# Designing a minibinder against ribosomal protein L6

The binder covered a largely hydrophobic patch of β-strands, edged by loops with charged and polar side chains, on mitochondrial 60S ribosomal protein L6 from Glycine soja.

Target sequence: MEAKFFRFLKIVGVGYKARAEAAGRLLYLKLGYSHEVELTVPPAVRVFCFKNNVICCTGIDKLRVHQFAATVRTCKPPEVYKGKGIMYVDEVIKKKQGKKSK

Starting binder, a helical protein of 92 residues: SDEVEELLETYMGMLEYLQRRYNKADGDEKEEYLEIIREILQSMVDIIFEEVEDEREIRRMYNELKEFAERIGSEVAKRYIRKMERKMEERQ

Backbone model:
Amino acid sequence: MEAKFFRFLKIVGVGYKARAEAAGRLLYLKLGYSHEVELTVPPAVRVFCFKNNVICCTGIDKLRVHQFAATVRTCKPPEVYKGKGIMYVDEVIKKKQGKKSK
Amino acid sequence: SDEVEELLETYMGMLEYLQRRYNKADGDEKEEYLEIIREILQSMVDIIFEEVEDEREIRRMYNELKEFAERIGSEVAKRYIRKMERKMEERQ
Repeated sequence: MEAKFFRFLKIVGVGYKARAEAAGRLLYLKLGYSHEVELTVPPAVRVFCFKNNVICCTGIDKLRVHQFAATVRTCKPPEVYKGKGIMYVDEVIKKKQGKKSK
Repeated sequence: SDEVEELLETYMGMLEYLQRRYNKADGDEKEEYLEIIREILQSMVDIIFEEVEDEREIRRMYNELKEFAERIGSEVAKRYIRKMERKMEERQ
């Protein structure tokens, strides 16, 4: 029972933060809203938060790990212009450039 | 304790996963993986020296991490092994 799956996310944005509580069973996200977003981590998943605004979702159930990571990402999907939001570390973001000048 | 041991095993799994991605990445992606790897390694060192009081248990965990760093071929992890050696010497 030692094999685990991992999904890494990063949060990009000034003032955006993540923290894990209750030994990785609660996740709190500061995403610029008037309140923190609180997520209950399902029993098959544990979360870890690191100083570089990186979140790791892990567990022995690949589907549950990926489902929870997707839930986290949808809390603030990356914007196309500045790339602010929550994205997978290995995700390629196609940013739109502003209107072309001269 | 058993909780610290399980946590360290989880971190080692993360490091192995990230090292593989780092090896295949290039440019800015490579640096992003490296920053995450450093953060995890620092967390492991902190947990061991802040949460584990038994010097024999610290020594055992150090030996396990040393073998791990060589197995995955991580130069960053090897630097953290040397950092742990210094901390162990300071506690004697």

The target's strands presented Phe6, Phe8, Phe48 and Phe50, while its loops contributed Lys51, Asn52, Val89 and Asp90. The binder met this surface with its first two helices.

All structures and outcomes here were computed by a structure prediction model, without experimental checks. Each variant was built on and compared with the best design so far, called the reference.

## Glutamine in place of Glu32, methionine in place of Leu65

The binder's Glu32, in helix 2, formed a salt bridge with target Lys10; its Leu65, in helix 3, had no lasting target contact. Predicted affinity increased, and this variant became the reference. Binder Gln32 hydrogen-bonded to the backbone of target Val89, Met65 stayed off the interface, and Glu39 gained contact with target Asn52. Neither substitution could be credited individually.

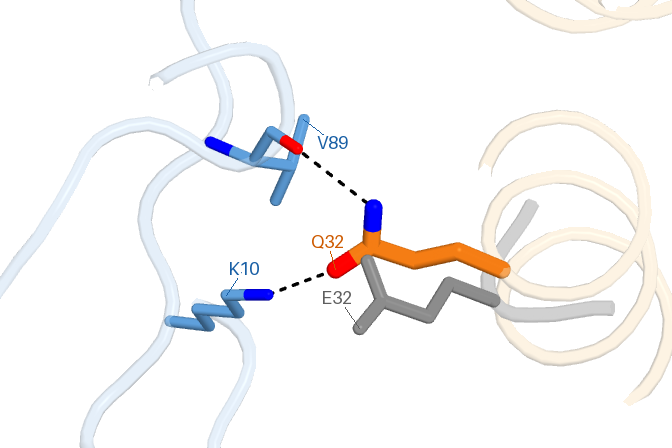
Glutamine in place of binder Glu32, with the old side chain gray, the new one orange, and target Lys10 and Val89 blue. Dashes in these pictures mark polar contacts in a single prediction; a bond that most other predictions lack is treated as absent in the text.

## Glycine in place of Tyr11, arginine in place of Glu29

Binder Tyr11, in helix 1, rested against target Phe48 and Phe50, while Glu29, in helix 2, only grazed target Asp90. The result was a predicted loss. The new arginine hydrogen-bonded to the backbone of target Val89 and Asp90, but the glycine made no steady contact. Lost aromatic packing and glycine's weak helix preference may have outweighed those bonds.

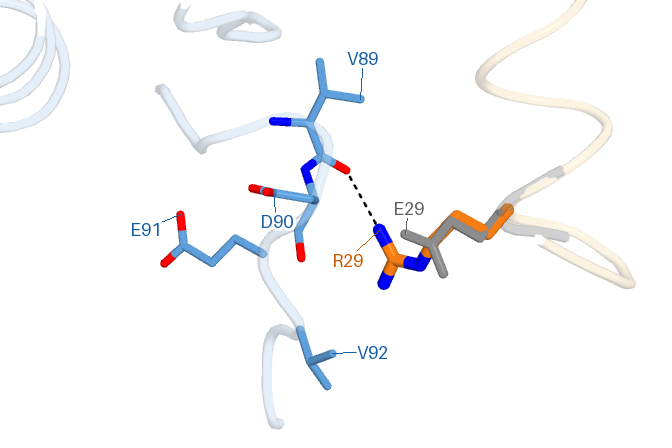
Arginine in place of binder Glu29, beside target Val89 and Asp90.

## Leucine in place of Ile36

The binder's Ile36, in helix 2, nestled among target Phe8, Val54 and Val89. Predicted affinity decreased. Leucine touched the same residues, so the contacts offered no explanation, though isoleucine's branch near the backbone may have fitted better.

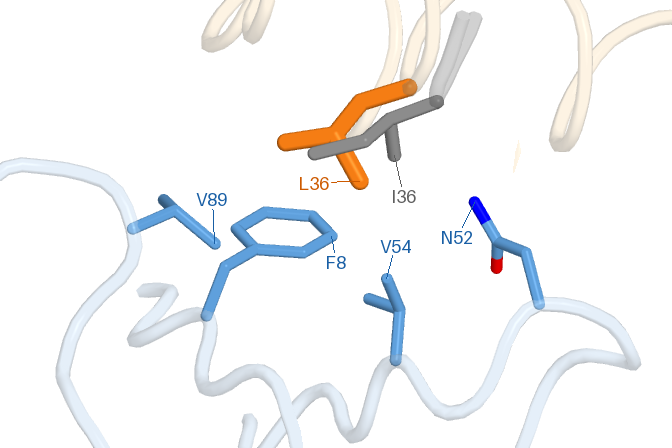
Leucine in place of binder Ile36, among target Phe8, Val54 and Val89.

## Leucine in place of Ile40

One helical turn along, binder Ile40 lay against target Phe8 and Phe50. This substitution brought a large predicted loss. Leucine reached only Phe50, although binder Tyr33 gained contact with target Val89. The two side chains are isomers, which suggested that shape mattered for spanning both rings.

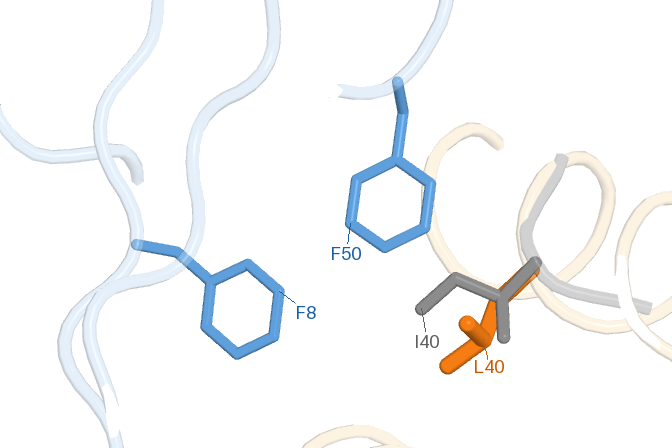
Leucine in place of binder Ile40, with target Phe8 and Phe50.

## Glycine in place of Leu18, leucine in place of Ile40

Binder Leu18, in helix 1, touched target Phe8, as did Ile40, which also met target Phe50. Predicted affinity fell. Both positions lost Phe8, as did binder Met14, and binder Thr10 lost its hydrogen bond to target Lys4. New contacts elsewhere, including binder Ile36 against target Phe50, might explain why the decrease was milder than with leucine at 40 alone.

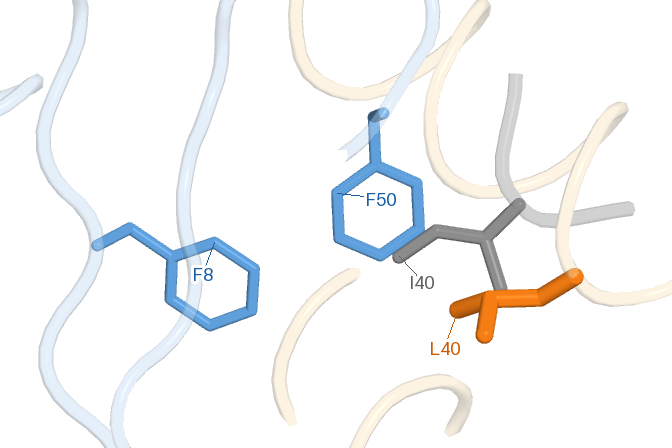
Leucine in place of binder Ile40 in the double variant, near target Phe8 and Phe50.

## Leucine in place of Tyr11

The binder's Tyr11 ring covered target Phe48 and Phe50. Replacing it decreased predicted affinity. Leucine held neither contact, and binder Glu9 came near the like-charged target Glu2. Hydrophobicity alone seemed insufficient here without the reach of a broad aromatic ring.

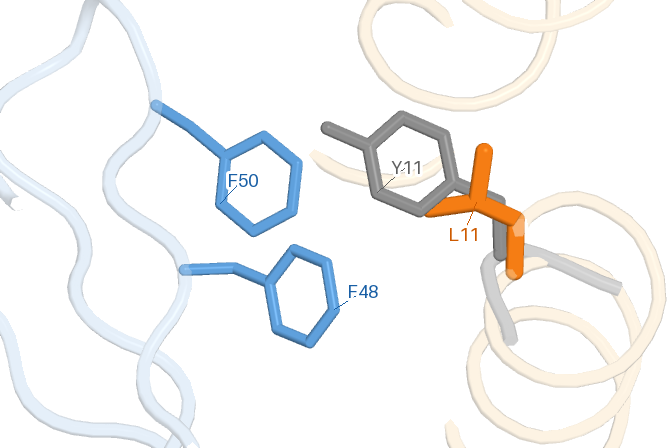
Leucine in place of binder Tyr11, opposite target Phe48 and Phe50.

## Histidine in place of Arg21, glutamine in place of Glu39

Binder Arg21, in helix 1, formed a salt bridge with target Asp90. Binder Glu39, in helix 2, touched target Phe50 and Asn52 and hydrogen-bonded to the Lys51 backbone. Predicted affinity dropped sharply, and the binder could not be placed reliably. Shorter, mostly neutral histidine would struggle to keep the salt bridge, but either substitution could have been responsible.

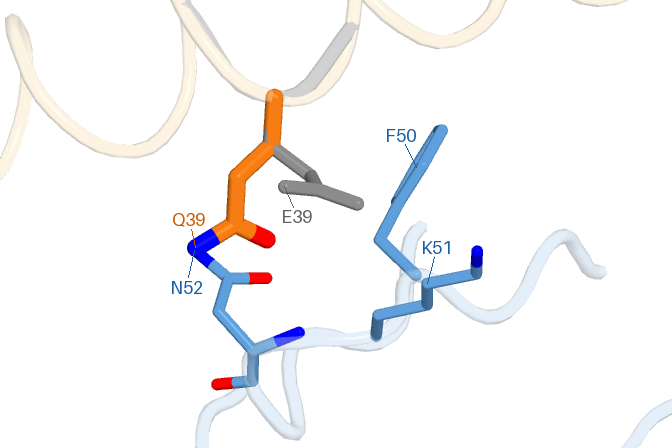
Glutamine in place of binder Glu39, overlaid on the reference pose beside target Phe50, Lys51 and Asn52.

## Alanine in place of Gln32, methionine in place of Ile36

Binder Gln32 bonded to the backbone of target Val89, and binder Ile36 sat among target Phe8, Val54 and Val89. A predicted loss followed. Alanine merely brushed target Ile93, while methionine kept isoleucine's partners. Like leucine, methionine may have filled the space less well, though this pair could not establish that.

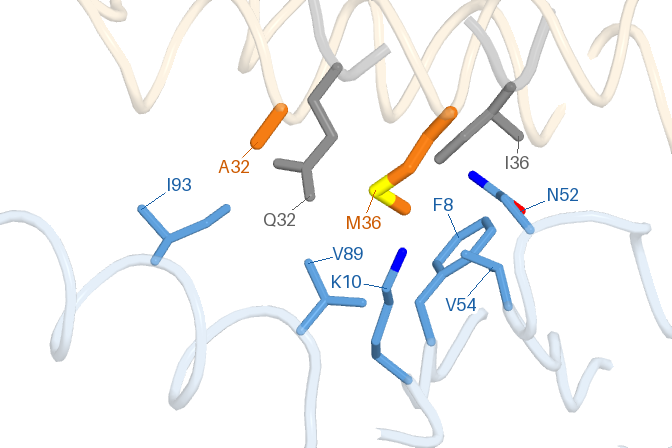
Methionine in place of binder Ile36 and alanine in place of Gln32, near target Phe8, Val54, Val89 and Ile93.

## Alanine in place of Tyr17, methionine in place of Leu18

In binder helix 1, Tyr17 leaned on target Phe6 and Phe8, and Leu18 on Phe8. Predicted affinity was essentially unchanged, so the reference stood. Alanine hardly reached Phe6, methionine retained Phe8, and binder Tyr33 gained target Val89. The tyrosine ring appeared dispensable, at least alongside this methionine.

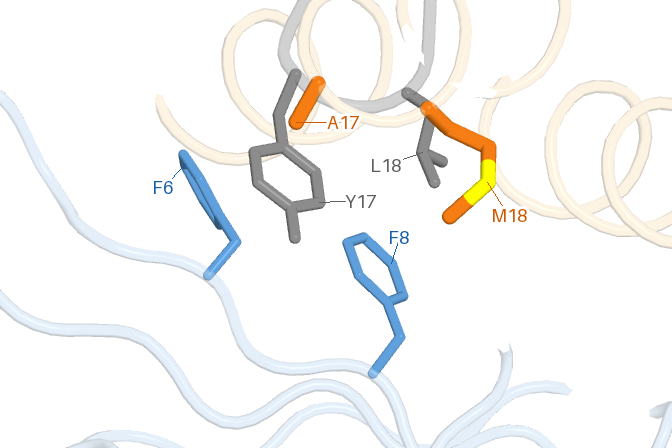
Alanine in place of binder Tyr17 and methionine in place of Leu18, with target Phe6 and Phe8.

## Valine in place of Glu35, phenylalanine in place of Ser43

Both binder residues lay in helix 2, Glu35 skimming target Asn52 and Ser43 skimming target Phe50. The predicted loss was large, and no dependable pose emerged. A rigid ring may have crowded Phe50, or valine may have weakened the helix; the faint original contacts did not explain it.

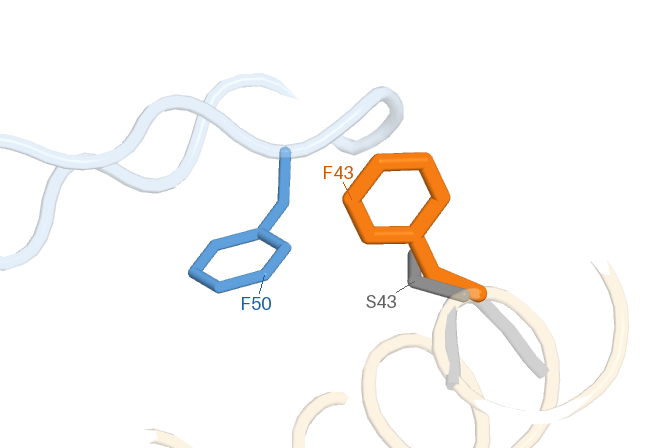
Phenylalanine in place of binder Ser43, overlaid on the reference pose next to target Phe50.

## Lysine in place of Glu39, threonine in place of Ile40

Binder Glu39 contacted target Phe50, Asn52 and the Lys51 backbone, while binder Ile40 spanned target Phe8 and Phe50. Predicted affinity decreased steeply. The new lysine touched target Lys51 and hydrogen-bonded to Asn53, and threonine scarcely reached Phe50. Placing positive charge beside a lysine and shrinking a hydrophobic contact could both have hurt.

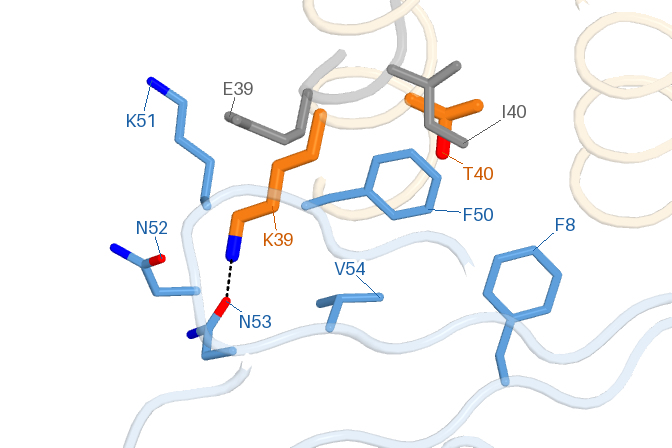
Lysine in place of binder Glu39 and threonine in place of Ile40, near target Phe8, Phe50, Lys51 and Asn53.

## Alanine in place of Arg21, methionine in place of Tyr33

Binder Arg21 paired with target Asp90, and binder Tyr33, in helix 2, lightly touched target Val89 and Asp90. This pair gave a large predicted loss. The binder shifted, leaving alanine without a steady partner and methionine against target Phe50. The salt bridge may have helped fix the orientation, although the tyrosine could also have mattered.

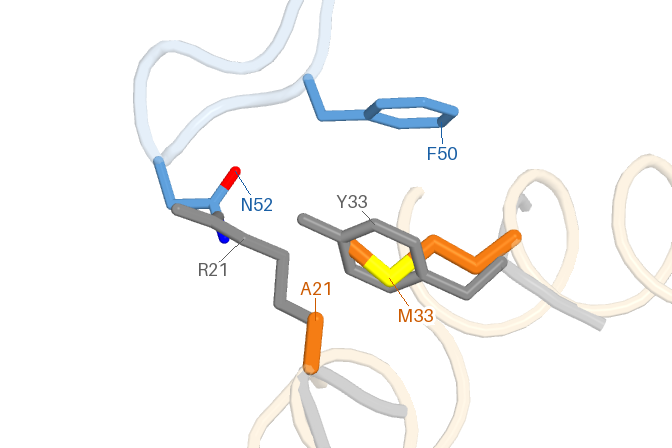
Methionine in place of binder Tyr33 and alanine in place of Arg21, with the old binder overlaid on the new pose near target Phe50 and Asn52.

## Alanine in place of Gln32

The binder's Gln32 hydrogen-bonded to the backbone of target Val89. Predicted affinity held about level, and the reference was kept. Alanine had no lasting contact, so that bond seemed to contribute little. This pointed to methionine at 36 as the likelier cause of the earlier paired loss.

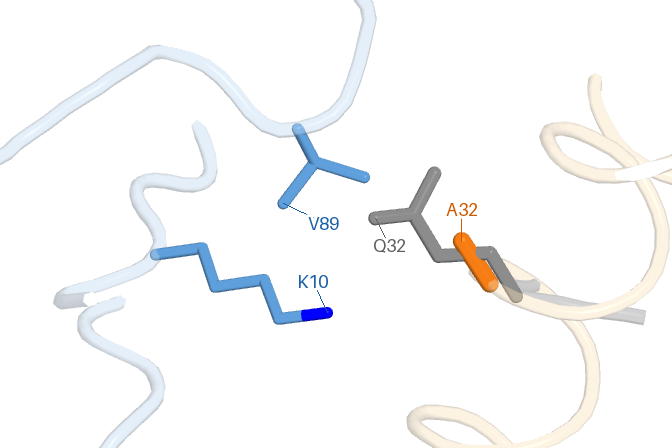
Alanine in place of binder Gln32, near target Lys10 and Val89.

## Glutamine in place of Tyr33, phenylalanine in place of Ile40

Binder Tyr33 grazed target Val89 and Asp90, and binder Ile40 fitted against target Phe8 and Phe50. Predicted affinity fell heavily, with no trustworthy placement of the binder. Phenylalanine may have been too bulky where even leucine was poorly tolerated, but its effect could not be separated from glutamine's.

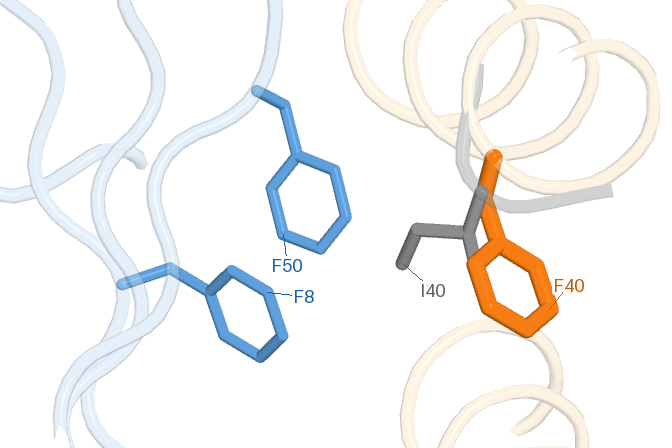
Phenylalanine in place of binder Ile40, overlaid on the reference pose with target Phe8 and Phe50.

## Phenylalanine in place of Met14, histidine in place of Arg21

Binder Met14, in helix 1, lay amid target Phe6, Phe8, Phe48, Phe50 and Cys56, while binder Arg21 held target Asp90. The outcome was a large predicted loss. The pose moved: the new ring reached only Phe6 and Phe8, histidine had no stable partner, and binder Thr10 lost target Lys4. Both methionine's flexibility and arginine's charge may have been missed.

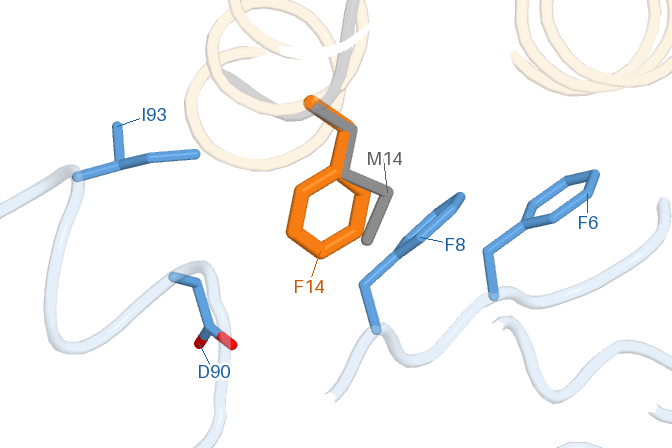
Phenylalanine in place of binder Met14, with the old binder overlaid on the new pose near target Phe6 and Phe8.

## Leucine in place of Glu29

The binder's Glu29 made only glancing contact with target Asp90. This substitution produced a predicted gain and was carried into the new reference. Leucine settled against target Val89 and Asp90, and binder Tyr33 also packed against Val89. Removing a negative charge near an aspartate while adding hydrophobic contact probably helped.

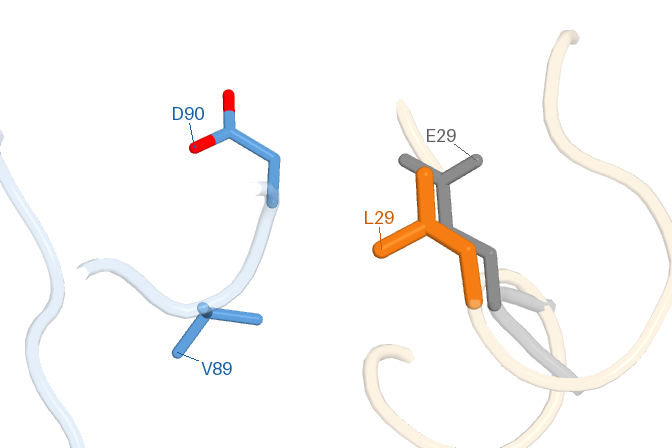
Leucine in place of binder Glu29, beside target Val89 and Asp90.

## Lysine in place of Ser43

Binder Ser43 sat just within reach of target Phe50. Predicted affinity showed no clear change, and the substitution was not kept. Lysine lay against Phe50, but binder Glu39 lost target Asn52 and binder Ile40 lost target Phe8, perhaps cancelling any benefit.

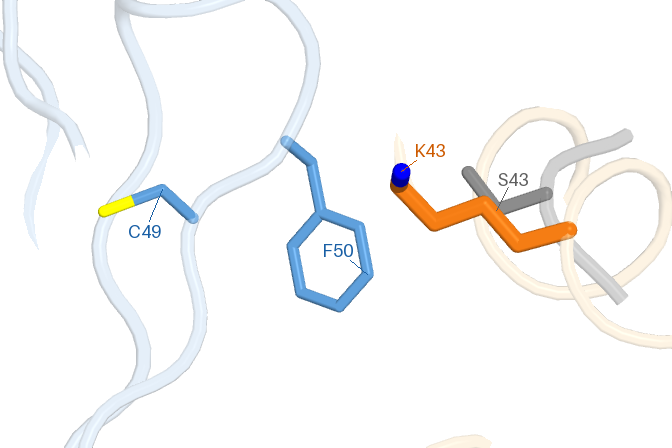
Lysine in place of binder Ser43, by target Cys49 and Phe50.

## Lysine in place of Met14, aspartate in place of Arg21

Binder Met14 occupied the target's phenylalanine cluster, and binder Arg21 paired with target Asp90. Predicted affinity decreased greatly, leaving the binder's position uncertain. The original pose would have buried a charge among aromatic rings and set two aspartates face to face, either of which could have been costly.

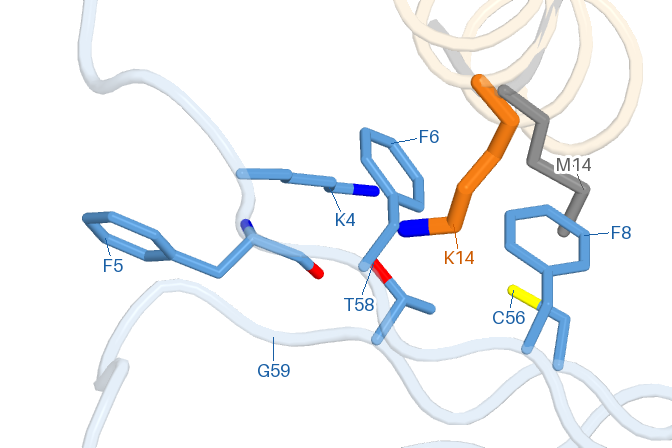
Lysine in place of binder Met14, overlaid on the reference pose near target Phe6, Phe8 and Cys56.

## The resulting design

The best design carried glutamine in place of Glu32, methionine in place of Leu65 and leucine in place of Glu29. Its predicted affinity exceeded that of the starting binder, and its interface was modelled confidently. In this model, binder Gln32 hydrogen-bonded to target Lys10.

Final sequence: SDEVEELLETYMGMLEYLQRRYNKADGDLKEQYLEIIREILQSMVDIIFEEVEDEREIRRMYNEMKEFAERIGSEVAKRYIRKMERKMEERQ

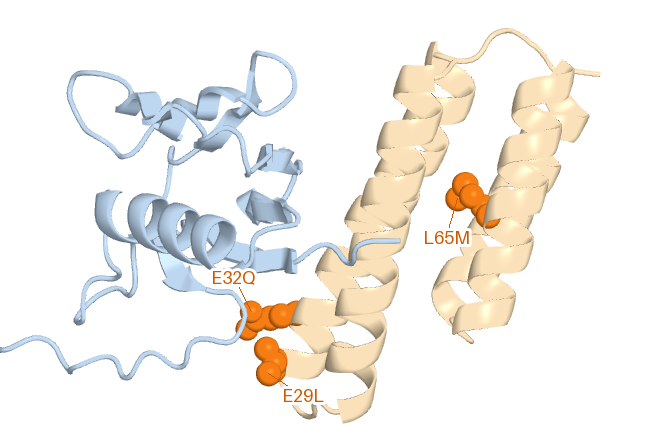
The final complex, with the target pale blue, the binder pale orange and the substituted side chains as orange spheres.

## What the target wanted from a binder

The predictions favored closely fitted hydrophobic side chains over the target's strands: an aromatic ring at binder position 11 against target Phe48 and Phe50, and isoleucines at 36 and 40 around target Phe8. They also favored keeping binder Met14 in the phenylalanine cluster, Arg21 opposite target Asp90, Tyr33 by target Val89 and Glu39 by target Lys51, although these were only changed in pairs.

At the rim, leucine was preferred to glutamate at binder position 29, while position 32 tolerated alanine, 43 tolerated lysine, and 17 tolerated alanine alongside methionine at 18. The predictions argued against reshaping the isoleucines or shortening Tyr11 and, more tentatively, against putting charge or extra bulk in the central patch or like charges opposite the target's loops.